# A nanobody against ribosomal protein uL24, mutant by mutant

An arginine stood out on one strand of this site on bacterial large ribosomal subunit protein uL24, offering a positive charge amid exposed aliphatic side chains and serines. Everything said here about binding, structures and outcomes alike, came from computational prediction rather than measurement.

Target sequence: MKLRKGDKVQIMKGKDRVRKTKKGEKMTKGNQGKVVSVSPEKSRLIVEGLNMRFKHIRPKREGEKGQRVELPTSISVANVMLVCPKCNKTARVGYRLLDSDIKGKKKVRICKKCGEAID

Starting nanobody: EVQLVESGGGVVQPGRSLRLSCAASGFSISNEFMHWVRQAPGKGLEWIGNINSDGDTLYNPSLKSLVTISRDDSTNTLYLQMNSLRAEDTAIYYCAQFEYPDSPDEEDKLYWGKGTLVTVSS

Predicted complex (target, then binder):
């Protein structure tokens, strides 16, 4: 998974998705947040400030309603893009190999729009 | 079958600490976002925090100084450590496994246990 805790991301799909506009400015303002947790095995992450209400098991007594709890919602990594800390644009993440005389090659993440390292 | 069984609740004095356990079966807790949730008498459900597959934790900001979530993958057990307990921490505590579907026509999958009662009383 190319995204890490601490990255700023924009939500591209779902309830918190920024609607695409011809001006582009709304894409970056309403639905950006910091990644606060990741699950690489599930390709999912949690973005700060995003909440989702859902109905839990309701009481089985007559006249009672289902209850709600707000949990931080995980989102598929396919539905977000990095907001590059260097150029402030949504971008895909690439890798650059670094030479290391001691341990062989290392990788750093790069922004595919501006080319800067983001690690 | 997925089962979550909470334990470790009871009566404790204010200012004390308590560790709750959640024994999981039917899945590996190391592969999931695992959550703790509580419900005080007459109140709604309150999210406490979670732990991800890498062991990183995220907490409700109002509780983060009082709680610690951990797990033991070898016993498939989730833990909630609570410190400096107050009367308002009296609640039924639940562990939960949440799965958010990628399709809008799929239902959310949420498994949770029957809870364990913690009473903080003099």
């Amino acid at each position: 998974m190319k995204l890490r805790k601490g990255d700023k991301v924009q939500i591209m799909k779902g309830k918190d998705r920024v609607r695409k506009t011809k001006k582009g400015e709304k894409m970056t303002k309403g639905n950006q947040g910091k990644v606060v947790s990741v699950s690489p095995e599930k390709s999912r992450l949690i973005v700060e400030g995003l909440n989702m209400r859902f109905k839990h098991i309701r009481p089985k007594r007559e006249g009672e309603k289902g209850q709600r709890v707000e949990l931080p919602t995980s989102i598929s990594v396919a539905n977000v893009m990095l907001v590059c800390p260097k150029c402030n644009k949504t971008a895909r993440v690439g890798y650059r190999l670094l030479d290391s005389d001691i341990k062989g090659k290392k990788k750093v993440r790069i922004c595919k729009k501006c080319g800067e390292a983001i690690d | 079958e997925v089962q979550l069984v909470e334990s470790g609740g009871g009566v404790v004095q204010p200012g004390r600490s308590l560790r709750l356990s959640c024994a999981a079966s039917g899945f590996s807790i190391s592969n999931e976002f695992m959550h703790w949730v509580r419900q005080a008498p007459g109140k709604g459900l309150e999210w406490i925090g979670n732990i991800n597959s890498d062991g990183d934790t995220l907490y409700n900001p109002s509780l983060k100084s009082l709680v610690t979530i951990s797990r033991d993958d070898s016993t498939n057990t989730l833990y909630l450590q609570m410190n400096s307990l107050r009367a308002e921490d009296t609640a039924i505590y639940y562990c939960a496994q949440f799965e958010y579907p990628d399709s809008p026509d799929e239902e959310d999958k949420l498994y949770w246990g029957k809870g364990t009662l913690v009473t903080v009383s003099s």

That arginine, target Arg44, formed a salt bridge with the nanobody's Asp102, while binder Glu32 paired with target Lys42. Binder Asn52 hydrogen-bonded to target Ser37 and the Val38 backbone. The nanobody's framework contributed too, with Leu45, Trp47 and Trp112 covering target Ile57, Val69, Leu71 and Pro72. Each mutant was made from the incumbent, the best nanobody so far, and numbering runs sequentially along each chain.

## Mutant 1

Changing phenylalanine 33 to serine, serine 53 to glutamate and aspartate 108 to methionine gave a poorer predicted binder. Phe33 in CDR1 had rested against target Val38, Ser39, Ile46 and Ser74, whereas the other two only grazed the surface. The mutant could not be placed reliably, so lost hydrophobic packing was just one possible cause.

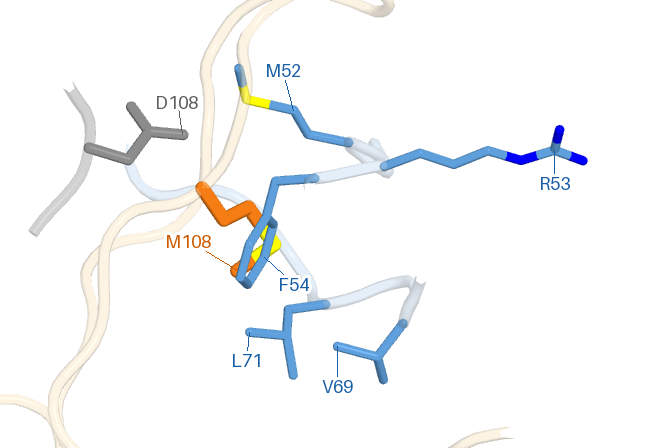
Aspartate 108 to methionine, overlaid on the earlier pose, with the old side chain gray, the new one orange and target residues including Met52, Arg53 and Phe54 blue. Here and below, any dashes link polar atoms that lie close in one sampled model; the description keeps to bonds found in a majority of the models.

## Mutant 2

Asparagine 50 to leucine, aspartate 56 to threonine and leucine 110 to valine made a better predicted binder, which became the incumbent. In CDR2, Asn50 had hardly reached target Ile46, but Leu50 nestled against both Ile46 and Pro72, matching nonpolar with nonpolar. Thr56 turned a glancing contact with target Lys5 into a hydrogen bond and leaned on Ser37. Binder Asp54 also gained hydrogen bonds to target Ser37 and the Val38 backbone. Val110 stayed peripheral, suggesting that CDR2 supplied the gain, though no mutation was isolated.

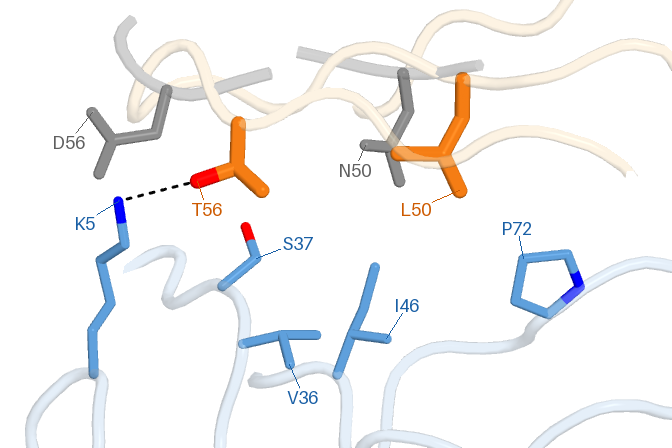
Aspartate 56 to threonine and asparagine 50 to leucine, with target Lys5, Ser37, Ile46 and Pro72.

## Mutant 3

With glutamate 32 to isoleucine, threonine 56 to histidine and glutamate 107 to glutamine, the nanobody was a far poorer predicted binder. The glutamates had formed salt bridges with target Lys42 and Arg58, which neutral replacements cannot do, and a bulky ring replaced the threonine bonded to target Lys5. No dependable complex emerged to show which change mattered.

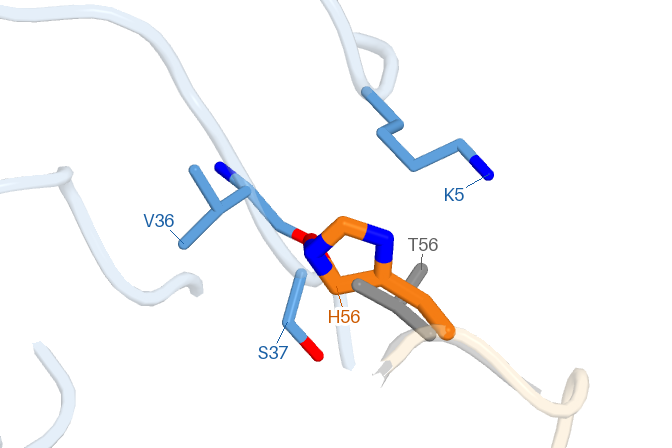
Threonine 56 to histidine, beside target Lys5, Val36 and Ser37.

## Mutant 4

Phenylalanine 33 to leucine, histidine 35 to glycine and aspartate 54 to proline produced a far poorer predicted binder. Phe33 had covered target Ser39, Ile46 and Ser74, His35 had brushed Leu71 and Pro72, and Asp54 had bonded to Ser37 and Val38. Proline cannot supply those side-chain hydrogen bonds, and glycine may have loosened the fold, but the binding geometry was too uncertain to tell.

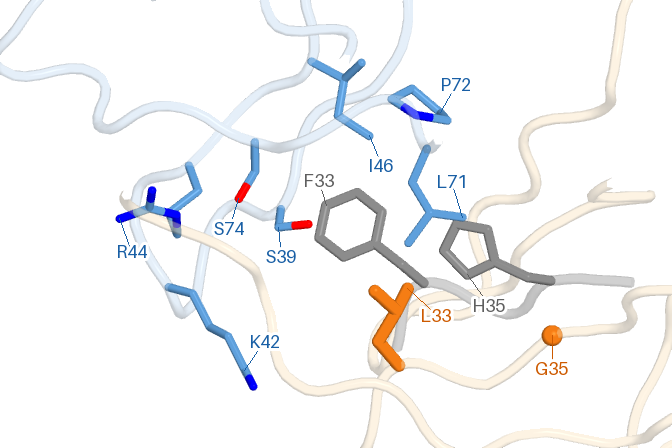
Phenylalanine 33 to leucine and histidine 35 to glycine, near target Ser39, Ile46, Leu71, Pro72 and Ser74.

## Mutant 5

Phenylalanine 33 to methionine, alone, yielded a better predicted binder and was carried forward. The flexible side chain kept only target Ile46 of the ring's three partners. Meanwhile, binder Asn52 exchanged its hydrogen bond to the target's Val38 backbone for one to Ser39, and binder Asp54 gained a salt bridge with target Lys5. Removing the ring may have let CDR2 settle more favorably.

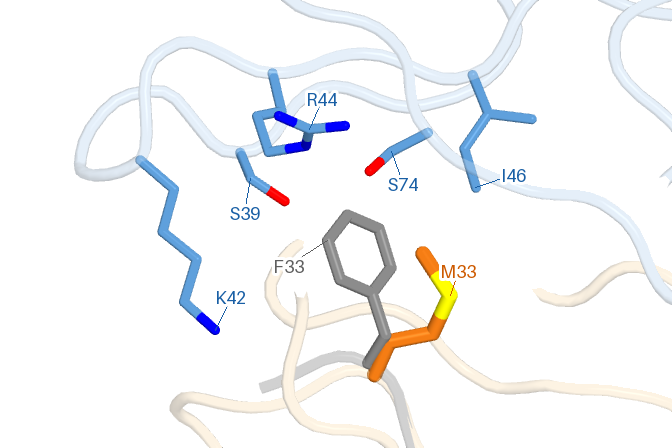
Phenylalanine 33 to methionine, with target Ser39, Ile46 and Ser74.

## Mutant 6

Combining leucine 50 to asparagine, aspartate 54 to glycine and glutamate 107 to aspartate left a far poorer predicted binder. Asn50 gave up the close fit against target Ile46 and Pro72, Gly54 kept no lasting hold on Lys5, Ser37 or Val38, and the shorter Asp107 lost the bridge to Arg58. With all three lost together, the blame could not be divided.

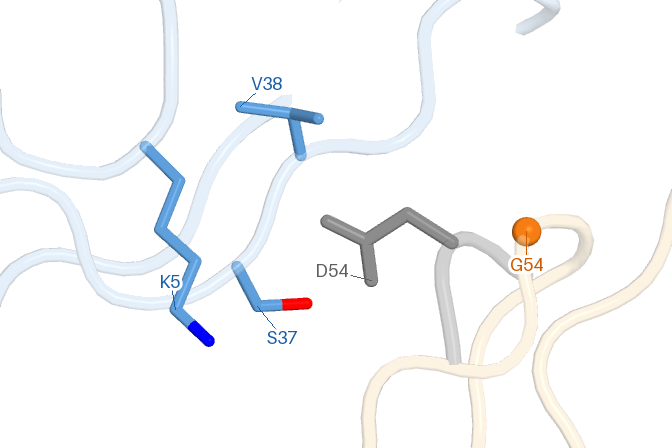
Aspartate 54 to glycine, beside target Lys5, Ser37 and Val38.

## Mutant 7

Aspartate 54 to glycine by itself made a far poorer predicted binder, with no trustworthy placement on the target. Asp54 had combined a salt bridge to target Lys5 with hydrogen bonds to Ser37 and the Val38 backbone. It probably anchored CDR2, although glycine's extra flexibility may also have hurt.

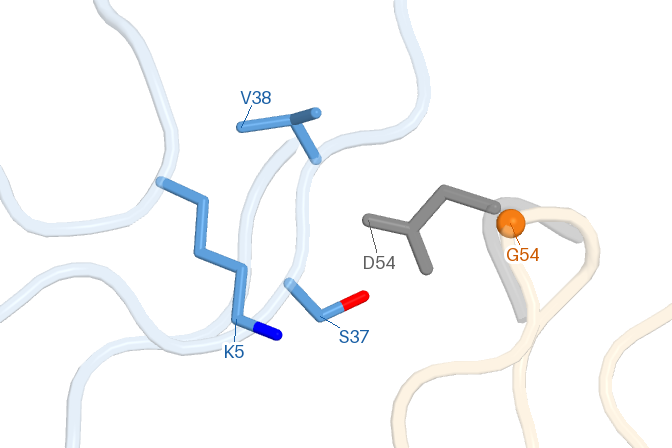
Aspartate 54 to glycine, with target Lys5, Ser37 and Val38 drawn.

## Mutant 8

Mutating leucine 58 to tryptophan resulted in a poorer predicted binder. This CDR2 leucine had lain against target Val36 and Ile46. The indole kept Val36 but met the charged Glu48 in place of Ile46, and binder His35 lost contact with target Leu71. The ring was probably too large for this aliphatic patch.

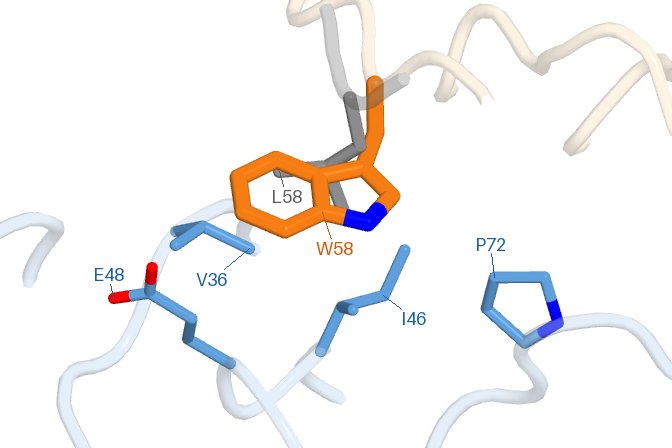
Leucine 58 to tryptophan, among target Val36, Ile46, Glu48 and Pro72.

## Mutant 9

Serine 53 to threonine, tyrosine 100 to phenylalanine and glutamate 107 to aspartate gave a better predicted binder, and all three were kept. In CDR3, Tyr100 had only skimmed target Ser74, whereas Phe100 tucked against Lys55, Ile57, Leu71 and Thr73. Binder Glu99 gained a salt bridge to target Arg44, and binder Asp102 added hydrogen bonds to target Asn79 and the Ser76 backbone.

Thr53 retained the bond to target Ser39 but not Glu41, and binder Asp107 and Asp108 no longer bridged to target Arg58 and Lys55. The new CDR3 contacts apparently outweighed these losses.

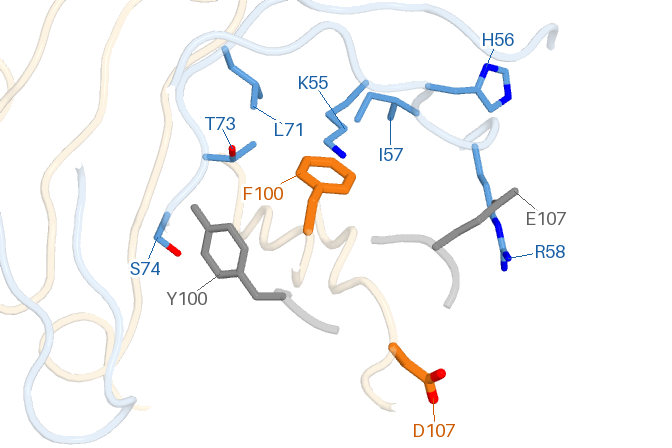
Tyrosine 100 to phenylalanine and glutamate 107 to aspartate, with target Lys55, Ile57, Arg58, Leu71 and Thr73.

## Mutant 10

The mutant carrying threonine 53 to glutamine, phenylalanine 100 to aspartate and aspartate 102 to glutamine was a poorer predicted binder. Gln53 preserved the bond to target Ser39, and Asp100 paired with target Lys55 but left Ile57 and Leu71. Gln102 found no stable partner, and target Arg44 lost its bridges to binder positions 99, 102 and 106. One new charge pair seemingly could not repay all that.

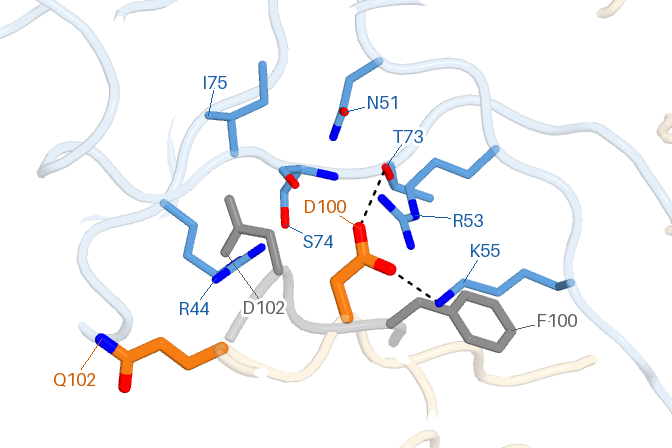
Phenylalanine 100 to aspartate and aspartate 102 to glutamine, near target Arg44, Lys55 and Thr73.

## Mutant 11

Methionine 33 to leucine made a comparable predicted binder, so the incumbent stayed. Met33 by then made only light contact with target Ile46 and Ser74, and leucine was similarly loose against Lys42 and Ile46. Either medium-sized hydrophobic residue seemed adequate.

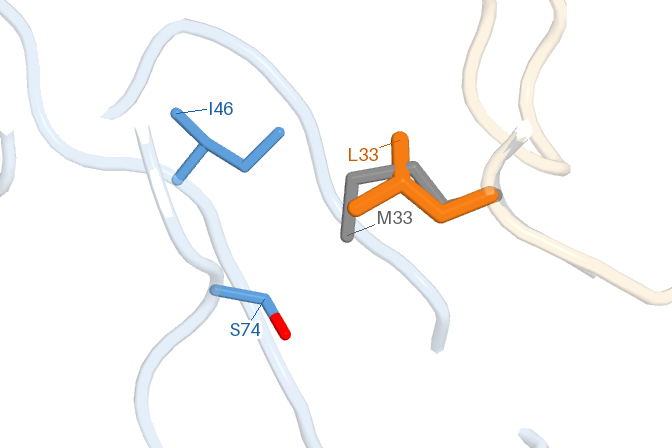
Methionine 33 to leucine, beside target Ile46 and Ser74.

## Mutant 12

Changing phenylalanine 100 to tyrosine led to a poorer predicted binder. The ring lay against target Arg44 and Thr73, giving up Lys55, Ile57 and Leu71, and binder Glu99 and Asp102 both lost their Arg44 bridges. Since only a hydroxyl had been added, that polar group probably fitted badly in the largely nonpolar site and displaced the ring.

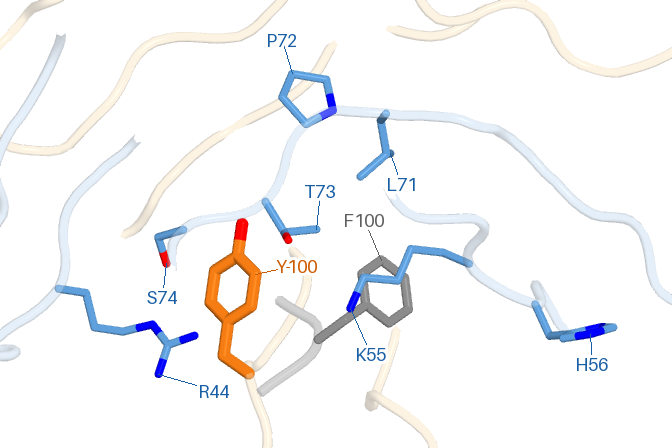
Phenylalanine 100 to tyrosine, with target Arg44, Lys55, Leu71 and Thr73.

## Mutant 13

Leucine 50 to methionine, glutamate 99 to tryptophan and phenylalanine 100 to aspartate added up to a poorer predicted binder. Met50 held target Ile46 and Pro72 only loosely, and Trp99 traded the bridge to target Arg44 for a backbone hydrogen bond to Lys55. Asp100 made a salt bridge to target Lys55 and hydrogen bonds to Ser74, yet these polar gains apparently fell short of the packing and charge pairing lost.

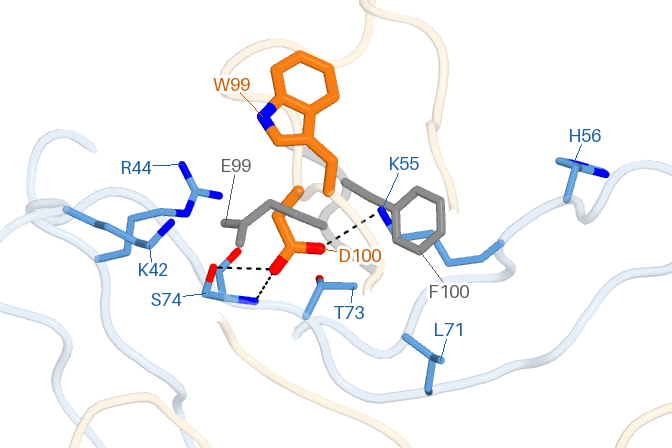
Phenylalanine 100 to aspartate and glutamate 99 to tryptophan, among target Arg44, Lys55, Thr73 and Ser74.

## Mutant 14

After leucine 58 to serine, glutamate 99 to aspartate and phenylalanine 100 to histidine, the design was a far poorer predicted binder. Ser58 lost target Val36 and Ile46, while His100 shifted toward target Arg44 and retained Thr73. Asp99 kept the charge but not the Arg44 bridge, perhaps because it was shorter or because the histidine interfered.

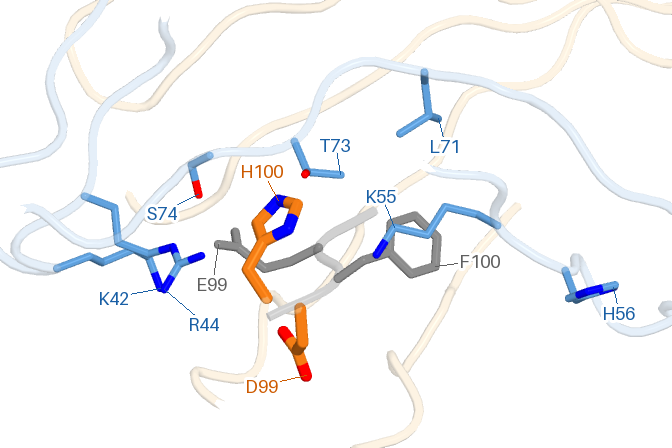
Phenylalanine 100 to histidine and glutamate 99 to aspartate, near target Arg44, Lys55, Leu71 and Thr73.

## Mutant 15

Leucine 58 to valine, phenylalanine 100 to leucine and glutamate 106 to threonine together gave a poorer predicted binder. Val58 no longer held target Val36 and Ile46, and Thr106 lost the bridge to target Arg44, as did binder Glu99. Leu100 rested on target Arg44, Thr73 and Ser74, hinting that hydrophobicity alone did not reproduce the phenyl ring's fit.

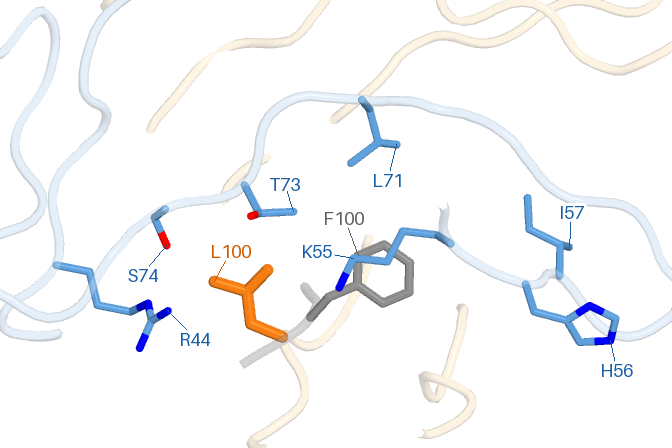
Phenylalanine 100 to leucine, with target Arg44, Ile57, Leu71, Thr73 and Ser74.

## What this target wanted

The best design was mutant 9, a far better predicted binder than the start. It carried Met33, Leu50, Thr53, Thr56, Phe100, Asp107 and Val110.

Final sequence: EVQLVESGGGVVQPGRSLRLSCAASGFSISNEMMHWVRQAPGKGLEWIGLINTDGTTLYNPSLKSLVTISRDDSTNTLYLQMNSLRAEDTAIYYCAQFEFPDSPDEDDKVYWGKGTLVTVSS

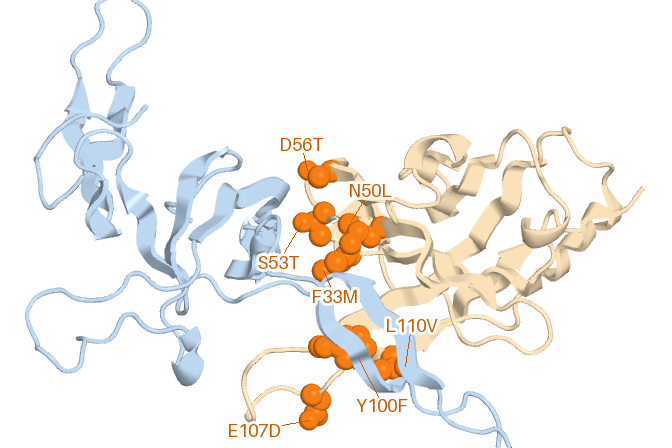
The whole final complex, with the target pale blue, the binder pale orange and side chains that differ from the start as orange spheres.

In CDR2, the predictions favored Asp54 bonding to target Ser37 and the Val38 backbone, flanked by small polar residues at 52, 53 and 56. Leucines at binder positions 50 and 58 suited the patch around target Ile46, with methionine or leucine at 33 in CDR1.

In CDR3, they favored Phe100 against target Lys55, Ile57, Leu71 and Thr73, with binder Glu99, Asp102 and Glu106 surrounding target Arg44. Framework Leu45, Trp47 and Trp112 added hydrophobic contact, though they were never varied.

The clearest things to avoid, by these predictions, were glycine at binder position 54, tryptophan at 58 and tyrosine at 100. Combinations that shortened Leu58 or removed the acids facing target Arg44 also fared badly, even when they made new polar contacts.